Side-chain preferences of a nanobody designed against an MmcQ/YjbR family protein

The target is an MmcQ/YjbR family DNA-binding protein, possibly a single domain of it, with the sequence: MFRHCNNRKWFALIMDVPKNKLGLQGEEMLKVVDFKCDPILIGTLREEPGFFPAYHMSKDSWITVALDGSVSDDKTKMLLDMSYEATIPKTCKKRY

The binder is a nanobody, numbered sequentially along its chain, which starts as: EVQLVESGGGLVQAGGSLRLSCVASGITISNSATAWYRQPPGNERDWVATILGDRTMYADSVKGRFTVSRDNAKNTLYLQMNSLEPEDTATYYCWDNRNKIWGQGTLVTVSS

The site is mostly helical. The target's I40, L41, M78 and M82 offer hydrophobic surface, among acidic D38, D74, D81 and E85 and basic K75 and K77. All structures and binding effects described here are predicted by computation, and none has been measured. Each round edits the best design so far, called the template, and is judged against it.

Round 1 makes N97F in CDR3, and predicted affinity falls. The asparagine hydrogen-bonds to target E85 and the backbone of M82, whereas the phenylalanine lies against target D38, L41 and M82. The new packing apparently does not repay the lost polar contacts.

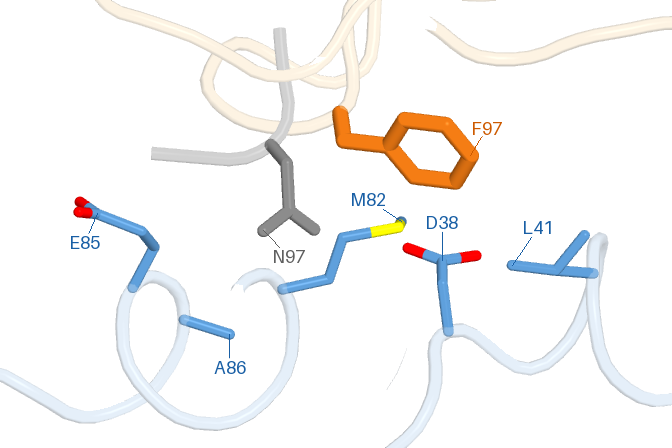
N97F near target D38, L41, M82 and E85, with the old side chain gray, the new one orange and target residues blue. Each close-up shows one of several predicted models, with close polar atoms joined by dashes; a bond that most other predictions lack is treated as absent in the text.

Round 2 tries M57F in CDR2, and computed binding goes down sharply. The methionine rests on target K75, M78 and M82, while the variant cannot be placed reliably. A rigid ring may fit poorly in the space that an aliphatic chain occupies.

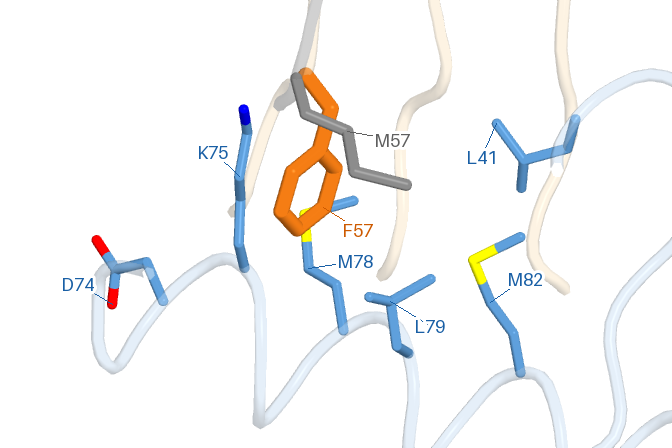
M57F overlaid on the template's pose, near target K75, M78 and M82.

In round 3, R55G+N97G+R98S is predicted to be very harmful. It removes the salt bridge from CDR2's R55 to target D74, along with the bonds from CDR3's N97 and R98 to target E85. No dependable pose remains, and the loss cannot be apportioned among the edits.

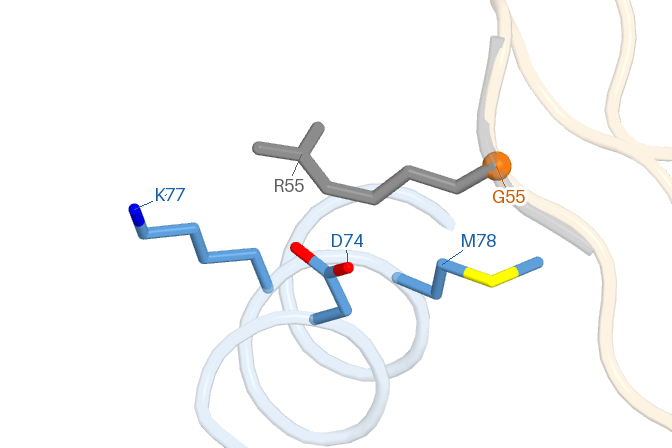
R55G overlaid on the template's pose, near target D74, K77 and M78.

Round 4 introduces L52K in CDR2, and predicted affinity rises. The leucine touches target M78 and D81; the lysine keeps the M78 contact and forms a salt bridge with target E85. Its hydrocarbon stem and charged tip probably suit this border between hydrophobic and acidic surface. Elsewhere, binder Y58 and D60 engage target K75 and binder K100 pairs with target D38, although some contacts lapse, including that of binder R45 with target I40. L52K enters the template.

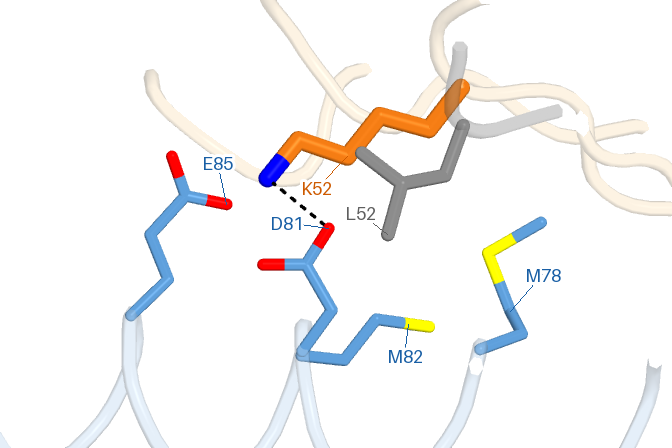
L52K beside target M78, D81, M82 and E85.

Round 5 combines N31F+R98Y+K100Y across CDR1 and CDR3, and the variant underperforms badly in silico. The salt bridges from binder R98 to target E85 and binder K100 to target D38 disappear. The nanobody shifts, bringing its F31 and Y98 against target Y96, but the new aromatic contacts seem a poor exchange for the earlier arrangement.

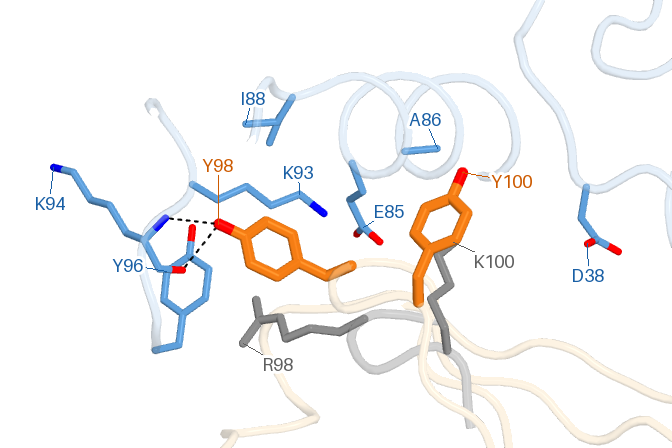
R98Y+K100Y with target D38, E85, I88, K93 and Y96.

Round 6 tests W95K in CDR3, and computed binding is essentially unchanged. The tryptophan only grazes target D38, and the lysine forms a salt bridge with it. Binder K100 loses its own bridge to that aspartate, so one pairing may simply replace another. The template keeps W95.

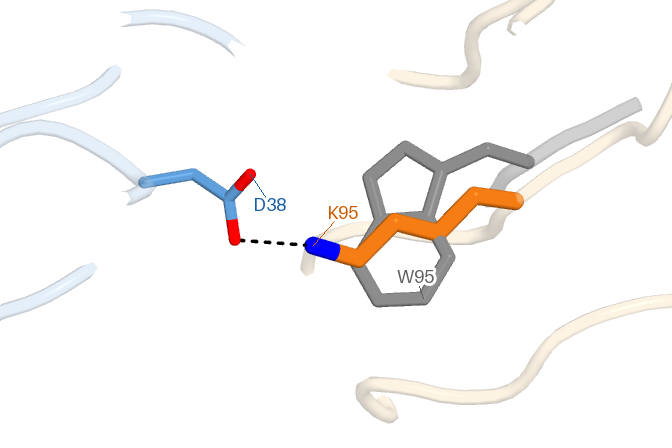
W95K beside target D38.

With K52Y+R55Y+N97R in round 7, predicted affinity falls steeply. Tyrosines replace the flexible, basic CDR2 side chains lying on target M78, and arginine replaces a lightly engaged CDR3 asparagine. The modelled complex is too uncertain to show which change matters.

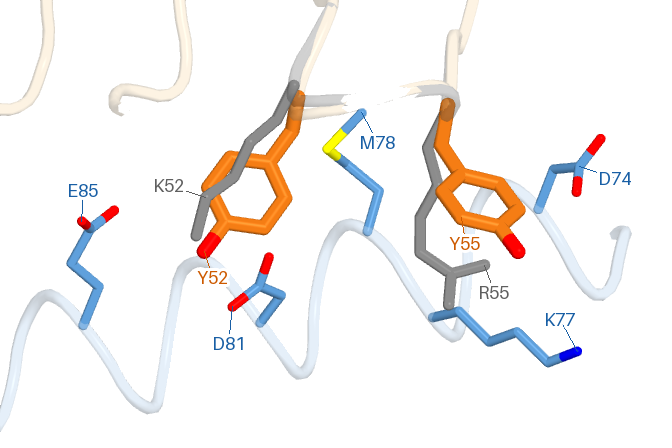
K52Y+R55Y overlaid on the template's pose, near target K77, M78 and E85.

Round 8 makes I51V+R55G+Y58L in CDR2, which is predicted to be strongly harmful. In the template, binder I51 brushes target M78, binder R55 lies along target K77 and M78, and binder Y58 bonds through its backbone to target K75. Losing the arginine's packing is a plausible cause, but there is no trustworthy pose to confirm it.

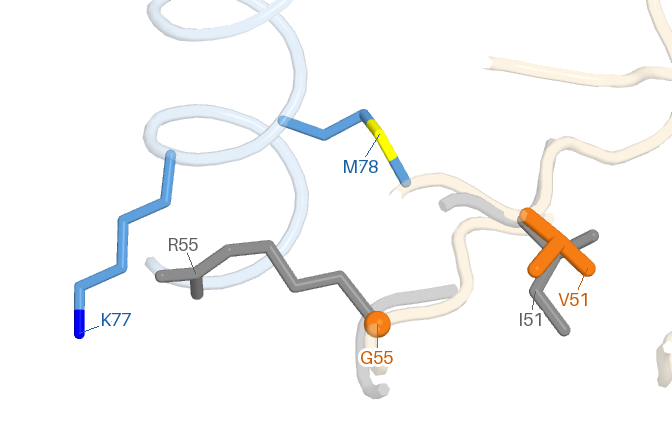
I51V+R55G overlaid on the template's pose, near target K77 and M78.

Round 9 takes N97R alone, and computed binding drops far below the template's. The asparagine sits lightly against target D38, M82 and E85. Despite these acidic neighbours, the arginine variant finds no convincing placement, perhaps because the side chain is too long. This edit could suffice to explain round 7.

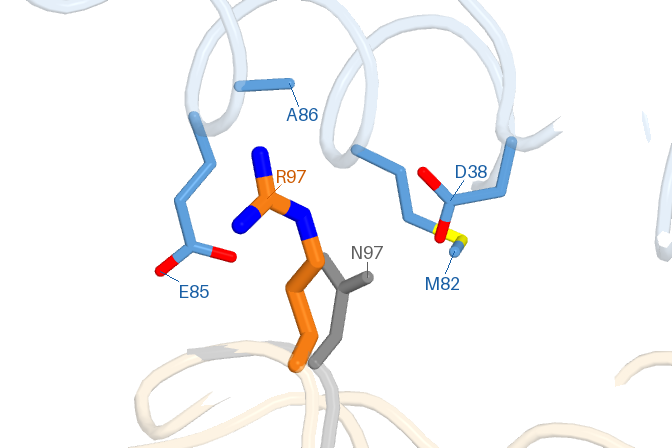
N97R overlaid on the template's pose, near target D38, M82 and E85.

Round 10 isolates R55Y, which underperforms by a wide margin in silico. The tyrosine contacts target D74 and K77 but gives up the arginine's contact with M78. Binder K52 also leaves target M78, and binder Y58 and D60 lose their bonds to target K75, suggesting that the ring unsettles this whole stretch.

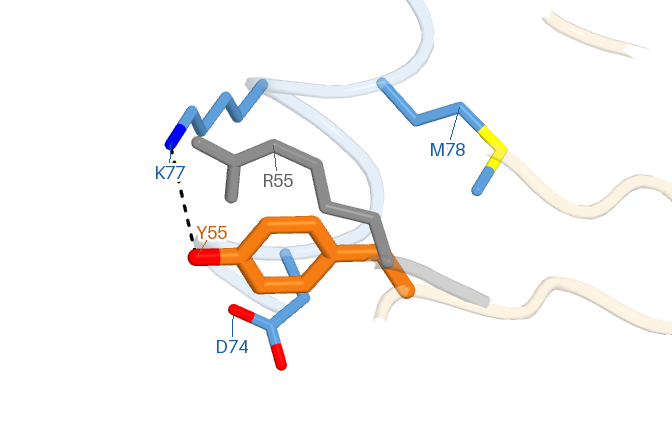
R55Y beside target D74, K77 and M78.

Round 11 applies K52R+M57F+Y58L, and predicted affinity falls heavily. These binder positions normally meet target K75, M78, L79 and E85, and the variant has no reliable binding mode. Since M57F is already damaging alone, the result says little about the other edits.

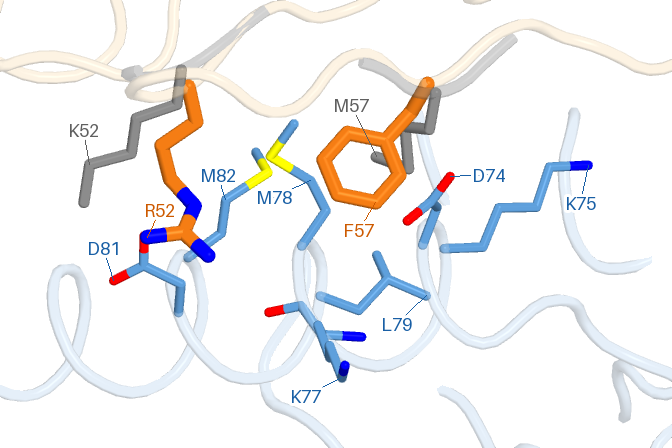
K52R+M57F overlaid on the template's pose, near target K75, M78, L79 and D81.

In round 12, N97P is predicted to be harmless, though no improvement. The proline makes no lasting target contact, and binder K100 loses its bridge to target D38. The asparagine only skims the target in this template, so there is probably little to lose. The edit is not kept.

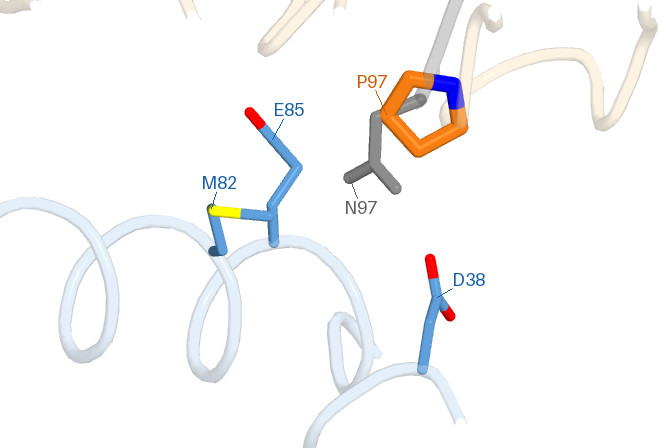
N97P near target D38, M82 and E85.

Round 13 brings N31S+K52F+K100D, and computed binding goes down. Binder S31, like the asparagine, hardly reaches target E85. Binder F52 covers target M78, D81 and M82 but cannot form the salt bridge to E85, and binder D100 forfeits the bridge to target D38. The lost charge pairs are a likely cause, though neither is tested alone here.

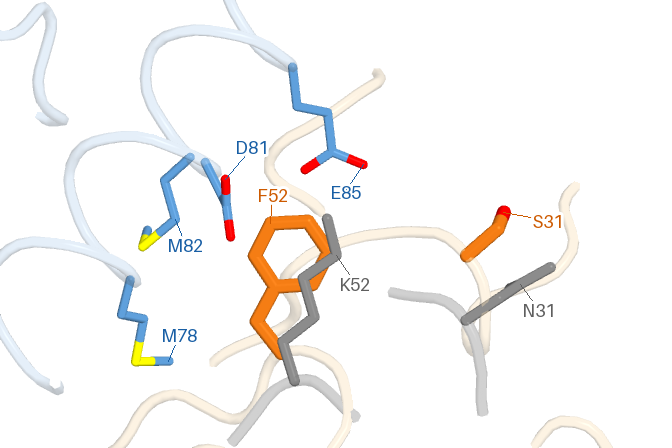
N31S+K52F with target M78, D81, M82 and E85.

Round 14 tries N97Q, which is predicted to be helpful. Longer than asparagine by a methylene, the glutamine hydrogen-bonds to the backbone of target M82 and settles against M82 and E85. The extra reach seems to turn a glancing contact into a useful one. Binder R45 regains target I40, while binder K100 lets go of target D38. N97Q joins L52K in the template.

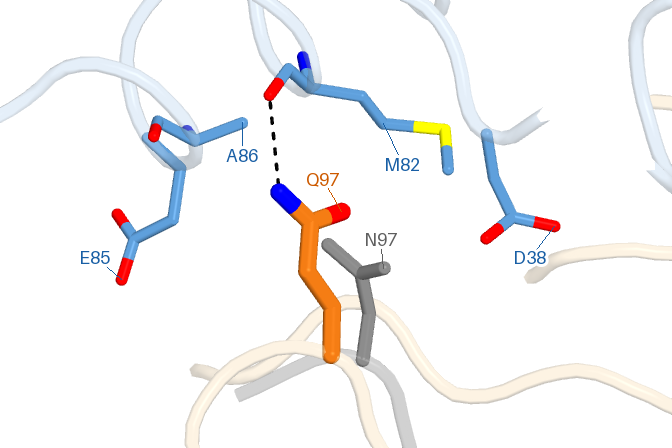
N97Q beside target D38, M82, E85 and A86.

Round 15 makes M57I, and predicted affinity holds about level. The isoleucine retains target K75 and M78 and trades L79 for D74, while binder R55 gains a salt bridge to target D74. These changes appear to balance, and the template keeps M57.

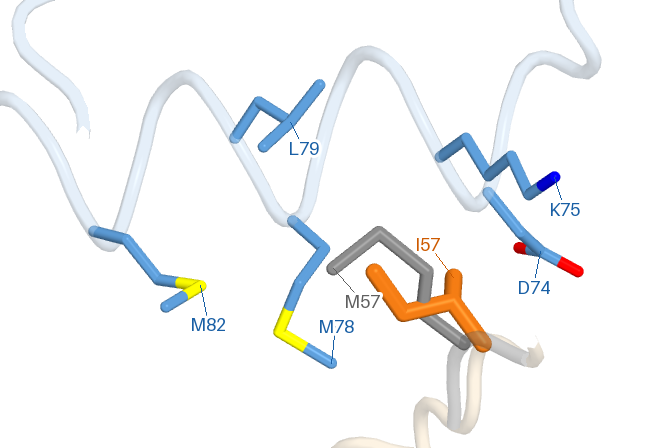
M57I among target D74, K75, M78 and L79.

In round 16, R55E+M57L+R98K sends computed binding sharply down. The original residues cover target K75, K77, M78 and L79 and pair with E85; the variant's pose is uncertain. Glutamate at binder position 55 might be repelled by target D74, but the other edits may contribute despite looking conservative.

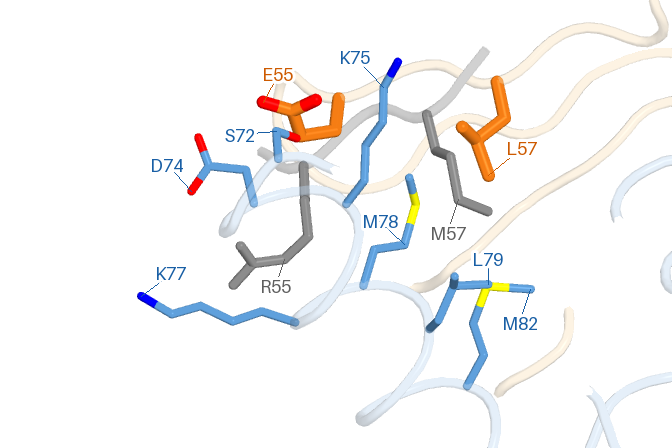
R55E+M57L with target D74, K75, K77 and M78.

Round 17 tests M57Q, which is predicted to be severely harmful. Glutamine is close to methionine in length, but would put a polar amide against target M78, L79 and the stem of K75. No credible complex emerges, consistent with a need for hydrophobicity as well as shape.

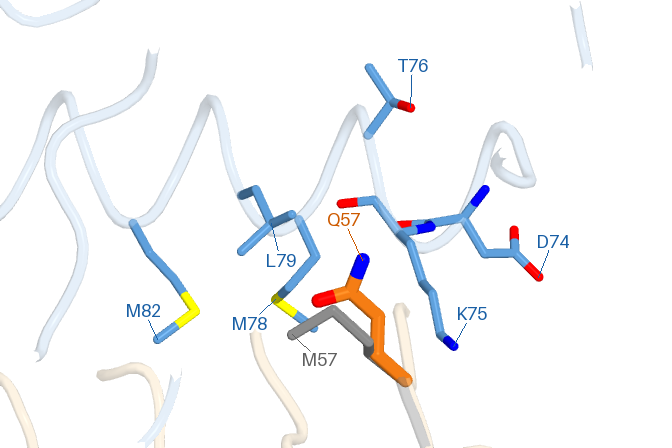
M57Q overlaid on the template's pose, near target K75, M78 and L79.

Round 18 combines I51M+M57I+K100Q, and the variant outperforms the template in silico. Binder I57 again meets target D74, K75 and M78, binder R55 bridges to target D74, and binder W95 now rests on target M82. Binder position 51 still only grazes target M78, and position 100 stays free of stable contact. Because M57I alone is neutral, the companion edits probably matter, although their own contacts do not explain how. All three are carried forward.

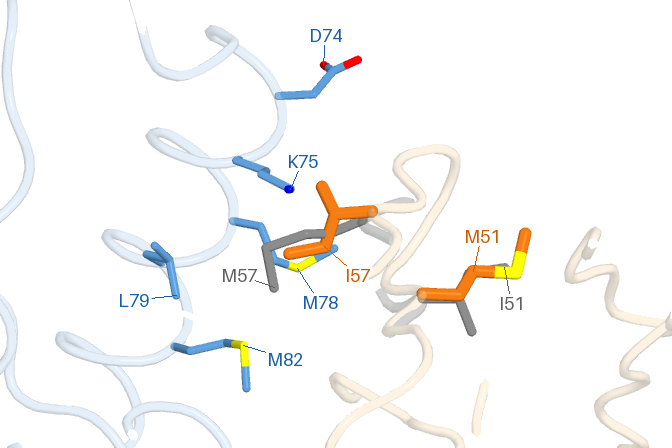
I51M+M57I with target D74, K75, M78 and M82.

Round 19 introduces R55P, and predicted affinity falls a long way. Proline cannot reproduce the arginine's salt bridge to target D74 or its reach across K77 and M78, and it may also distort CDR2. The variant cannot be positioned with confidence, and the template stands.

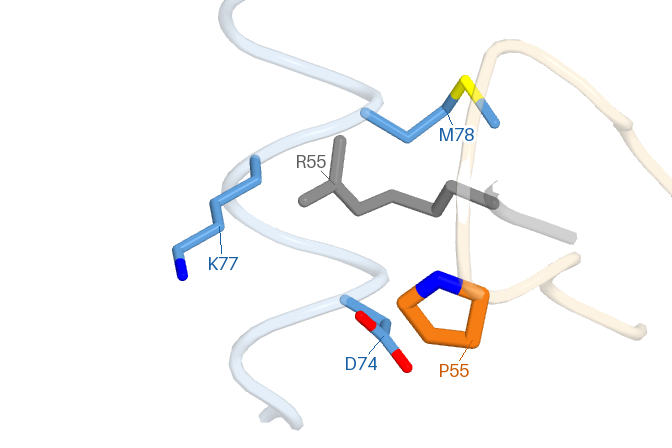
R55P overlaid on the template's pose, near target D74, K77 and M78.

The best design is that of round 18, carrying I51M+L52K+M57I+N97Q+K100Q. Its predicted binding is far better than the starting design's, and its interface is modelled with confidence.

Its sequence is: EVQLVESGGGLVQAGGSLRLSCVASGITISNSATAWYRQPPGNERDWVATMKGDRTIYADSVKGRFTVSRDNAKNTLYLQMNSLEPEDTATYYCWDQRNQIWGQGTLVTVSS

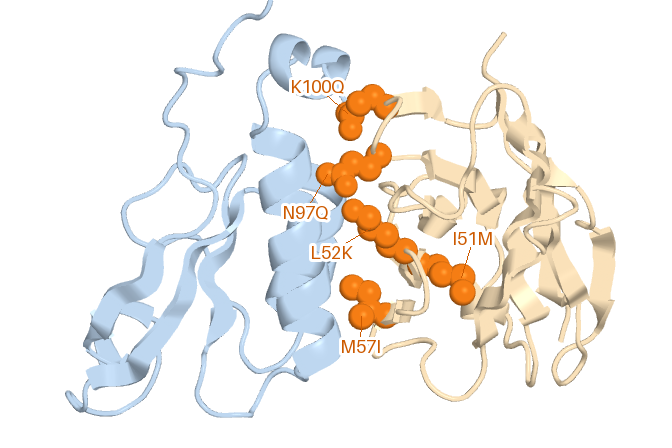
The final complex, with the target pale blue, the binder pale orange and side chains that differ from the start shown as orange spheres.

The predictions favor a binder that covers target M78 and M82 while offering polar groups to the acids around them. In CDR2, lysine is preferred to leucine at position 52, where it lies on target M78 and pairs with a carboxylate, E85 at first and D81 in the final model. Binder position 55 favors arginine, which spans target D74, K77 and M78. Binder position 57 favors a hydrophobic, non-aromatic side chain, either methionine or isoleucine.

In CDR3, the predictions favor glutamine at position 97, reaching the backbone of target M82, with binder R98 retained opposite target E85. A salt bridge from binder position 100 to target D38 appears dispensable. The framework completes the modelled interface: binder Y37, R45 and W102 surround target I40, binder W47 covers target L41, T44 and L45, and binder D60 pairs with target K75. These framework positions are never edited, so their preferences remain untested.

The predictions disfavor tyrosine or proline at binder position 55, phenylalanine or glutamine at 57, and phenylalanine or arginine at 97. Every variant that introduces an aromatic ring fares worse, and a nearby acid does not guarantee that a positive charge will help. What they favor instead is a side chain just long enough to reach a polar partner while preserving the packing around the target's methionines.